Biochemist: The starting design is an 81-residue minibinder against an extradiol ring-cleavage dioxygenase LigAB LigA subunit domain-containing protein from Gammaproteobacteria.

The target sequence, possibly one domain of that protein, is: MSTLSQFINDLATNLKLQQDFLDDPAATMQSYGLQSHEIDAVLAGDKVKVEQLTGHAVLPVTFIFPAK

The binder starts as: HNHLGIFRAVIEKIRSEREVRRFIRNVYEEAKRVYKGNARKVRAFMLLLALFMEEHFRGVGNEKLVREVERVAREIERELQ

Here is the predicted structure of the unmutated complex.
Amino acid sequence: MSTLSQFINDLATNLKLQQDFLDDPAATMQSYGLQSHEIDAVLAGDKVKVEQLTGHAVLPVTFIFPAK
Amino acid sequence: HNHLGIFRAVIEKIRSEREVRRFIRNVYEEAKRVYKGNARKVRAFMLLLALFMEEHFRGVGNEKLVREVERVAREIERELQ
């Protein structure tokens, strides 16, 4: 499981982490151990890139099939 | 005021599209309040919530609710534009 996947799951259950994220999202992600490109993707709202980083990514166009 | 608390416990109890929509909309209104309308921070928070919910409902095999999460998330993205 990627660090970003771990962060998303922990955010859903950890009140302290949620509060830290509400206070300062970038700093919280950085302290958690996320890399700059991961933080940038989250703050940009780039769903496709975030999904790629978590391992839930839609495959490159050659592997993407609608309605699987 | 910690209404953004334990998402997993609440999400596990959601059974309908109406409940999905209500939950996401409530979180969105509170996120806007907490971040004082900062669209970038609200977008980031709502993205992570939506991804968690999609993974959860996909994991339990409820594709109808996955689609509803995606629909509401798209609505919110348009509103934050």
């Amino acid at each position: 499981m990627s660090t970003l996947s771990q962060f998303i799951n922990d955010l859903a259950t950890n009140l302290k982490l949620q509060q830290d994220f509400l206070d300062d999202p970038a700093a919280t992600m950085q302290s958690y151990g996320l890399q700059s490109h991961e933080i940038d993707a989250v703050l940009a709202g780039d769903k496709v890139k975030v999904e790629q980083l978590t391992g839930h990514a839609v495959l490159p166009v050659t592997f993407i099939f609608p309605a699987k | 005021h910690n209404h953004l608390g334990i998402f997993r416990a609440v999400i596990e109890k959601i059974r309908s599209e109406r409940e999905v929509r209500r939950f996401i909309r409530n979180v969105y209104e509170e996120a806007k309040r907490v971040y004082k309308g900062n669209a970038r921070k609200v977008r980031a928070f709502m993205l992570l919530l939506a991804l968690f919910m999609e993974e959860h409902f996909r994991g339990v095999g409820n594709e109808k609710l996955v689609r509803e999460v995606e629909r509401v998330a798209r609505e919110i993205e348009r509103e934050l534009q």

How does it sit?

Structural biologist: All structures and binding effects here are computed, with no experimental measurements behind them. The binder's third helix lays Ala44, Phe45, Leu47, Leu48, Leu51 and Phe52 across a largely hydrophobic target surface. Its second helix covers target Leu22, while its N-terminal loop and the start of its first helix use their backbone to hydrogen-bond with target Gln18 and Ala12. This design is the reference until a better one replaces it.

Biochemist: What does Phe45→Trp do in the binder's third helix?

Structural biologist: The predicted effect is strongly negative. Phenylalanine rests against target Phe21 and Leu22, whereas the tryptophan design has no reliably modelled position on the target. The larger indole probably does not fit between them.

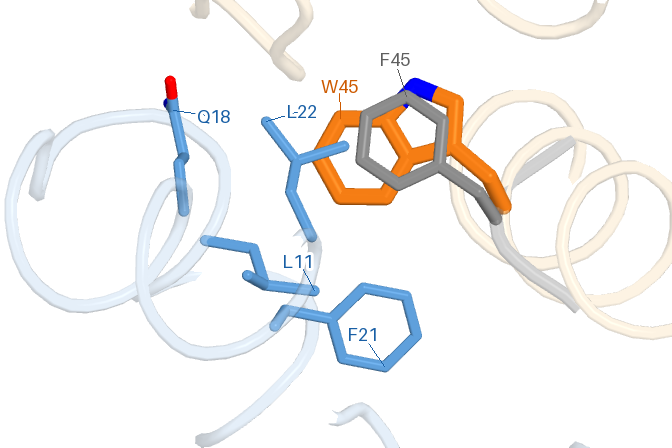
Phe45→Trp, with the old side chain gray, the new one orange, and target Leu11, Gln18, Phe21 and Leu22 blue. Here and below, any dashes link polar atoms that lie close in one sampled model; the text counts only contacts that most of the models share.

Biochemist: And Leu4→Ile, in the binder's N-terminal loop?

Structural biologist: It is predicted to be neutral. Both isomers offer a hydrophobic surface to target Leu22. The backbone hydrogen bond from this position to target Gln18 disappears at no apparent cost, and the reference keeps leucine.

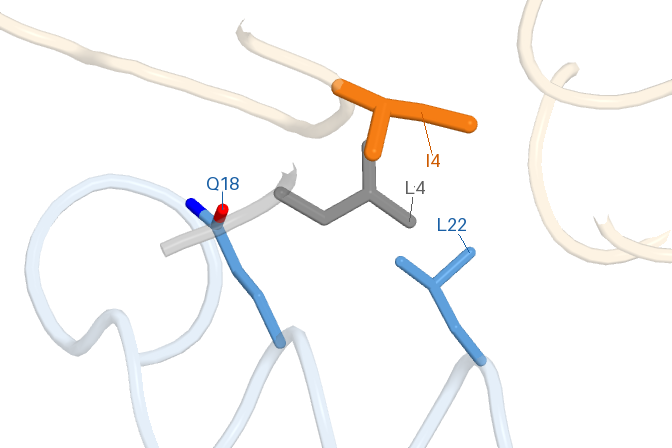
Leu4→Ile beside target Gln18 and Leu22.

Biochemist: How does Leu47→Val fare in the third helix?

Structural biologist: That design is a far poorer predicted binder. Leucine reaches target Gly45, Lys47 and Val50, but with valine the complex cannot be modelled with confidence. Valine is shorter and its beta branching suits helices less well, and either could explain the loss.

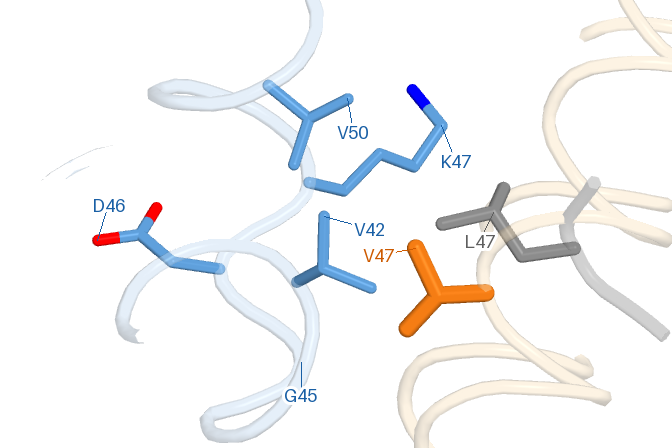
Leu47→Val with target Val42, Gly45, Asp46, Lys47 and Val50.

Biochemist: What about Phe7→Met, at the start of the binder's first helix?

Structural biologist: The mutation is predicted to be deleterious. Phenylalanine lies against target Ala12, and their backbones share a hydrogen bond. Methionine loses that bond and only grazes target Ala12 and Gln18. Its flexible chain may seat this segment less firmly.

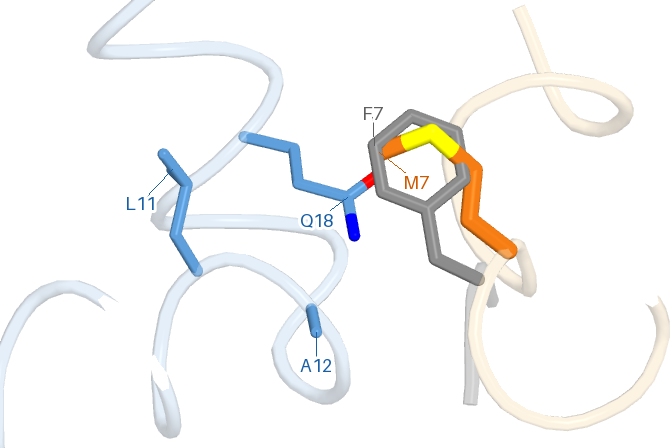
Phe7→Met near target Leu11, Ala12 and Gln18.

Biochemist: What happens with Ile6→Asn in the loop?

Structural biologist: The predicted effect is strongly positive, and this design becomes the reference. The contacts do not explain it: isoleucine brushes target Ala12, Leu15 and Gln18, asparagine brushes target Ala12 and Thr13, and binder Tyr35 loses its packing against target Pro25. Asparagine often caps the start of a helix, so it may stabilize the one that follows.

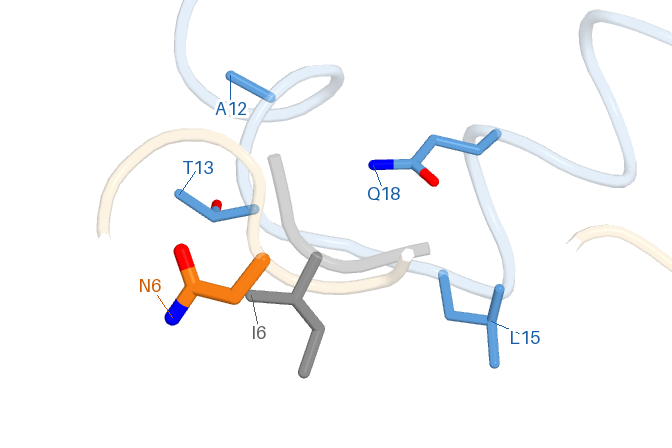
Ile6→Asn with target Ala12, Thr13, Leu15 and Gln18.

Biochemist: With Asn6 in place, what does Gly59→Met do in the third helix?

Structural biologist: Predicted binding is about the same, so glycine stays. Neither residue keeps a steady hold on the target. Elsewhere, binder Lys41 gains contact with target Asp23, while binder Ala44 loses its packing against target Val42 and Leu43.

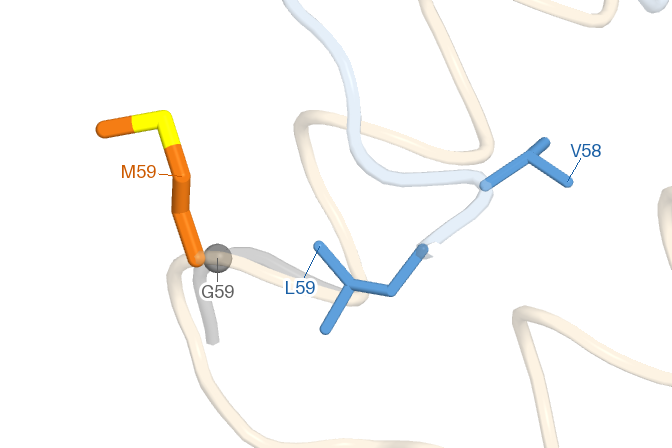
Gly59→Met with target Val58 and Leu59.

Biochemist: And Ala44→Phe, in the same helix?

Structural biologist: It is predicted to be highly deleterious. Alanine's methyl group nestles among target Phe21, Val42 and Leu43, and with phenylalanine no convincing arrangement of the two proteins emerges. The helix probably sits too close to the target here to admit a ring.

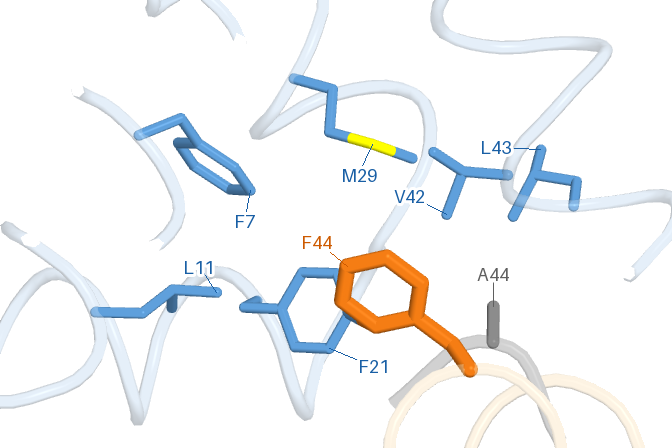
Ala44→Phe among target Phe7, Leu11, Phe21, Met29, Val42 and Leu43.

Biochemist: How does the loop take Gly5→Leu?

Structural biologist: The result is a poorer predicted binder. Glycine's backbone hydrogen bond to target Gln18 is gone, and leucine makes only glancing contact with target Thr13. The loop may need a backbone shape or a close approach that glycine allows.

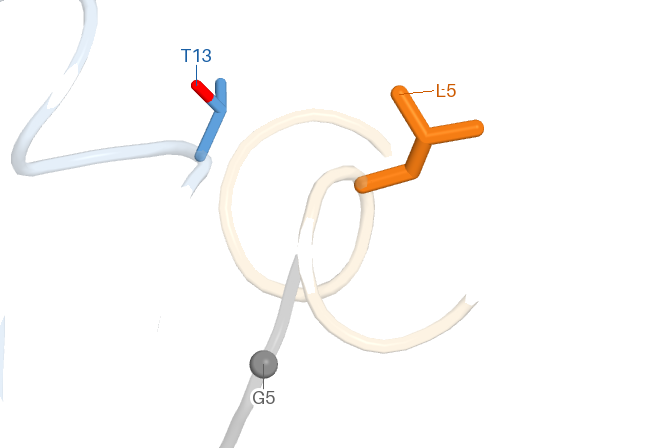
Gly5→Leu near target Thr13, with the old binder overlaid on the new pose.

Biochemist: What about its neighbor, Leu4→Val?

Structural biologist: The predicted effect is negative. In this reference, leucine only skims target Leu15 and Gln18, and valine retains just the touch on Leu15. Such faint contacts do not readily account for the decline.

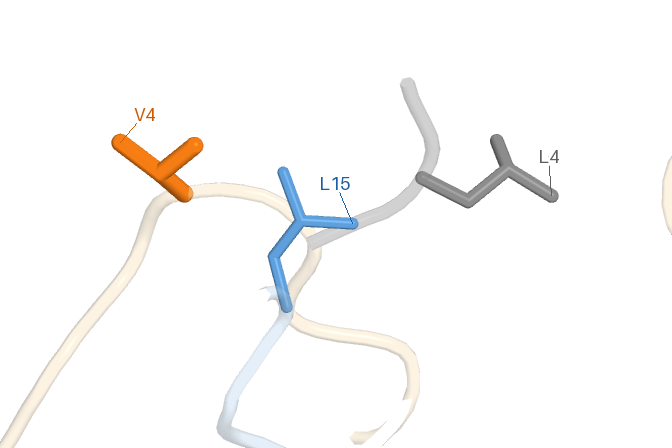
Leu4→Val near target Leu15, with the old binder overlaid on the new pose.

Biochemist: What comes of Arg40→Thr, early in the third helix?

Structural biologist: It is predicted to be neutral and is not carried forward. Both residues make marginal contact with target Leu43, which suggests that arginine's length and charge contribute little here.

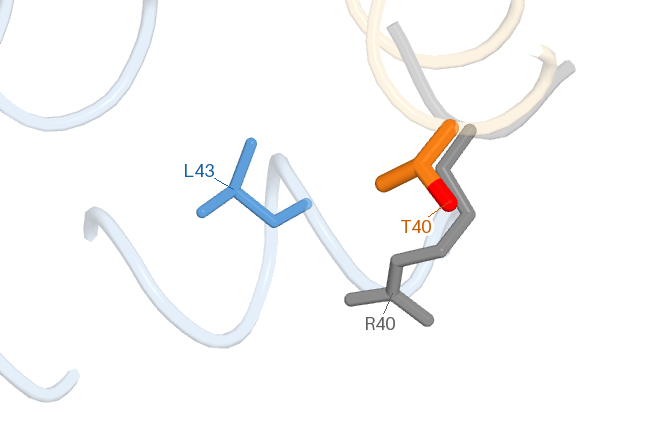
Arg40→Thr beside target Leu43.

Biochemist: And Gly5→Ile, back in the loop?

Structural biologist: This is a much poorer predicted binder. The backbone hydrogen bond to target Gln18 survives, so its loss cannot be the common cause at this position. With both leucine and isoleucine disfavored, I suspect that a bulky side chain strains or crowds the loop.

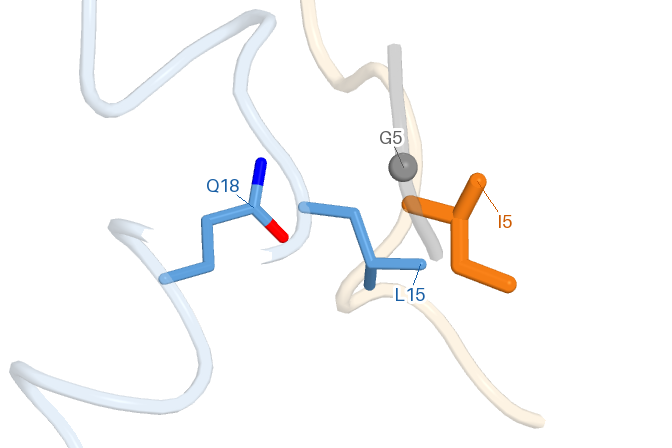
Gly5→Ile with target Leu15 and Gln18.

Biochemist: How does Phe7→Leu fare in the binder's first helix?

Structural biologist: It is predicted to be beneficial, and Leu7 joins Asn6 in the reference. Leucine keeps the backbone hydrogen bond with target Ala12 and the packing against target Gln18, though it leans less on Ala12 than the ring does. Binder Leu4 also settles against Gln18. Since methionine fares worse than phenylalanine, the advantage may lie in leucine's compact, branched shape.

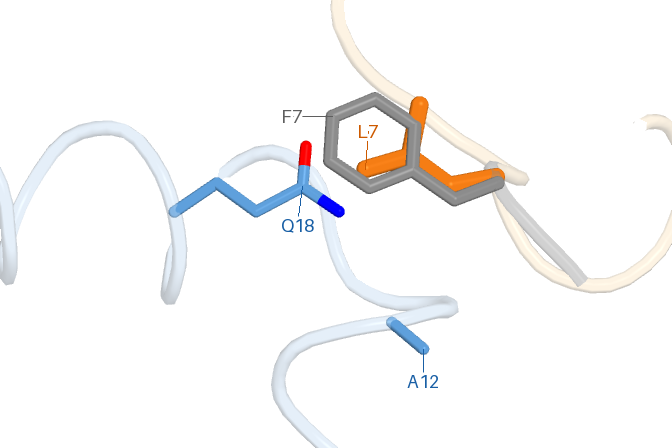
Phe7→Leu beside target Ala12 and Gln18.

Biochemist: What does Tyr35→Ala do in the second helix?

Structural biologist: It gives a better predicted binder, which becomes the reference. Alanine meets target Leu22, as tyrosine does. Binder Lys41 gains packing against target Asp23, while binder Leu4 and Ala44 lose theirs against target Gln18 and Leu43, respectively. Removing the ring may let the helices settle more comfortably, though these mixed changes leave the cause uncertain.

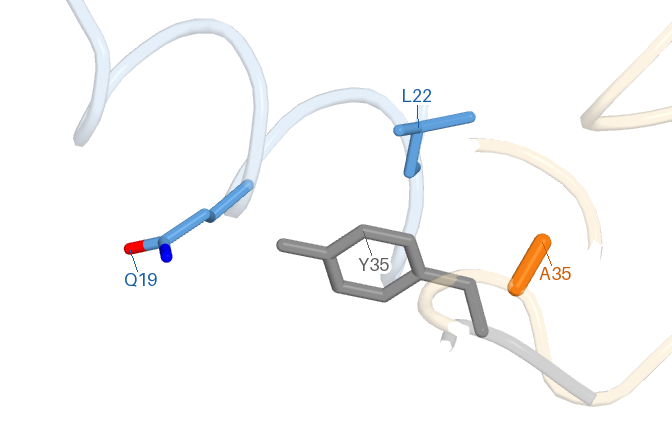
Tyr35→Ala with target Gln19 and Leu22.

Biochemist: On that background, what about Arg8→Gln in the first helix?

Structural biologist: The predicted effect is neutral, so arginine remains. Both residues lie against target Thr13 and hydrogen-bond to target Ala12, backbone to backbone. Neither interaction needs a positive charge.

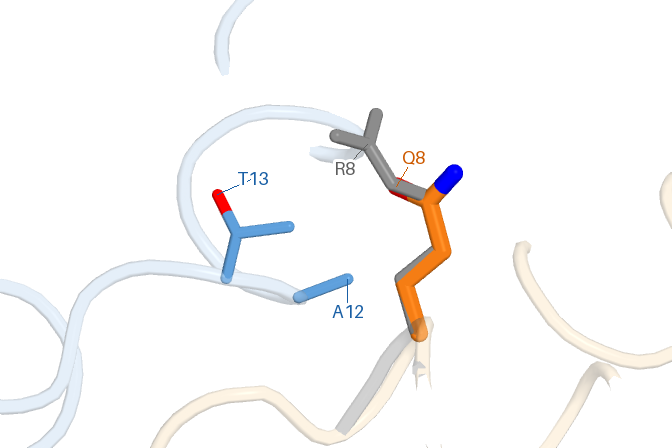
Arg8→Gln beside target Ala12 and Thr13.

Biochemist: And Glu70→Asp, in the fourth helix?

Structural biologist: Predicted binding hardly changes, and the reference stands. Glutamate scarcely reaches target Lys47, whereas aspartate forms a salt bridge with it. That lysine already pairs with binder Glu54, so another acidic partner may add little.

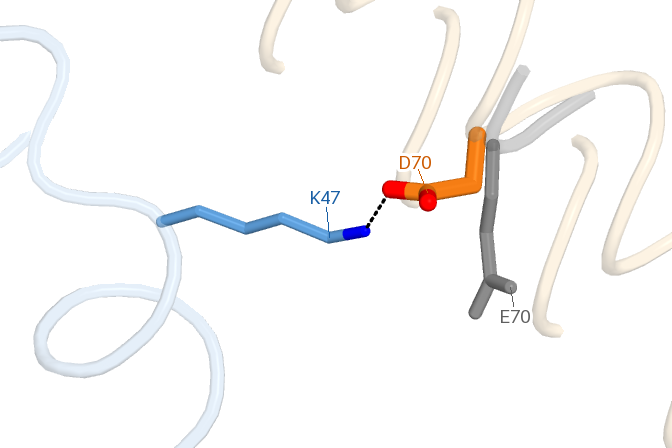
Glu70→Asp with target Lys47.

Biochemist: What happens with Val34→Arg in the second helix?

Structural biologist: It is predicted to be neutral, and valine stays. Arginine preserves the contact with target Leu22, adds one with target Gln19 and forms a salt bridge to target Asp23. The cost of ordering and desolvating a long, charged side chain may cancel those gains.

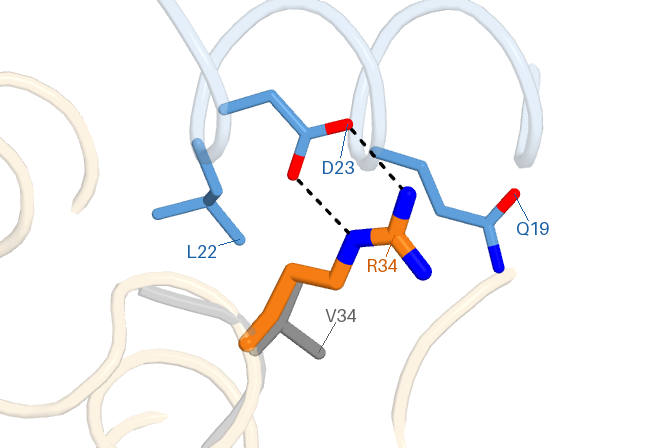
Val34→Arg with target Gln19, Leu22 and Asp23.

Biochemist: How does Arg8→Tyr compare with the reference?

Structural biologist: It is about as good a predicted binder and is not retained. Tyrosine gives up the packing against target Thr13 but holds the backbone hydrogen bond with target Ala12. Together with glutamine, it suggests that the backbone matters more than the side chain here.

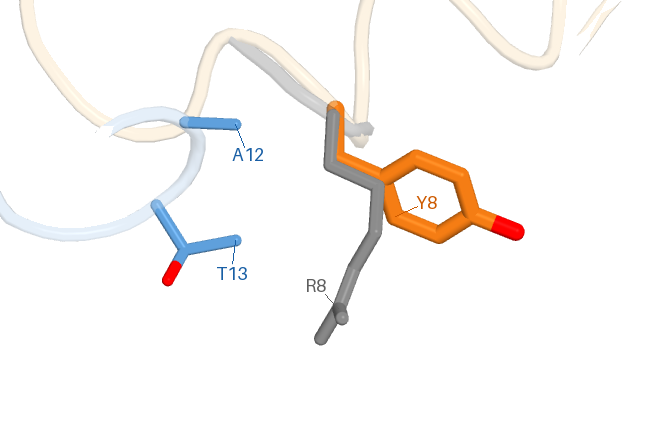
Arg8→Tyr beside target Ala12 and Thr13.

Biochemist: And Leu4→Gln in the loop?

Structural biologist: The predicted effect is neutral, leaving the reference unchanged. Leucine lightly touches target Leu15, Gln18 and Leu22, and glutamine only Leu15. This position does not seem to need a hydrophobic residue, although the valine design shows that not every replacement is tolerated.

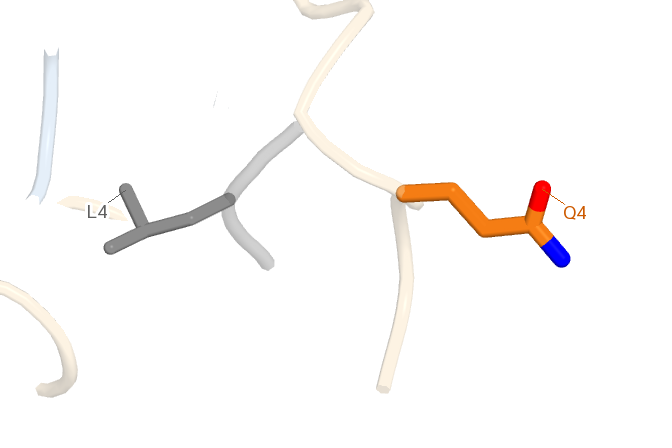
Leu4→Gln, with the old binder overlaid on the new pose and no target residue close enough to draw.

Biochemist: Which design ranks best overall?

Structural biologist: Ile6→Asn/Phe7→Leu/Tyr35→Ala, a far better predicted binder than the starting design, with a confidently modelled interface.

Its sequence is: HNHLGNLRAVIEKIRSEREVRRFIRNVYEEAKRVAKGNARKVRAFMLLLALFMEEHFRGVGNEKLVREVERVAREIERELQ

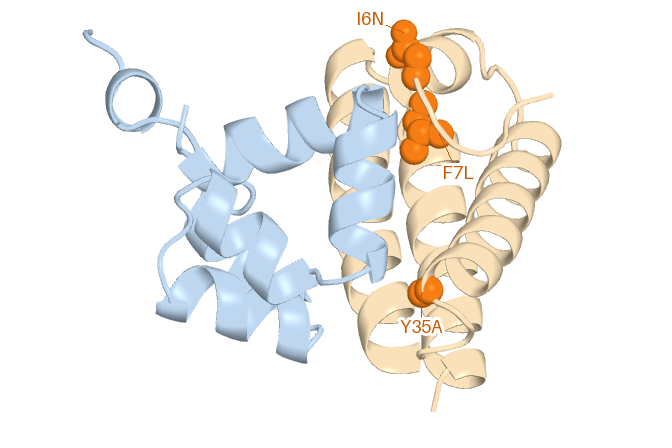
The whole final complex, with the target pale blue, the binder pale orange and the side chains of Ile6→Asn/Phe7→Leu/Tyr35→Ala as orange spheres.

Biochemist: So what does this target want from a binder?

Structural biologist: The predictions favor a closely fitted hydrophobic face on the binder's third helix: small Ala44 against target Phe21 and Val42, Phe45 against target Phe21 and Leu22, and Leu47 reaching target Gly45 and Lys47. Binder Leu48, Leu51 and Phe52 extend that face, and Glu54 pairs with target Lys47, though no mutation tests those four.

Around the start of the first helix, they favor glycine at binder position 5, asparagine at 6 and leucine at 7, with backbone hydrogen bonds from position 5 to target Gln18 and from 7 and 8 to target Ala12. Beside target Leu22, alanine is preferred to tyrosine at binder position 35. Binder positions 8, 34, 40, 59 and 70 tolerate the replacements tried, and added salt bridges bring no clear predicted gain.

The changes to avoid in the binder, according to the predictions, are larger side chains at 44 and 45, valine at 47 or 4, methionine at 7, and bulky residues in place of Gly5.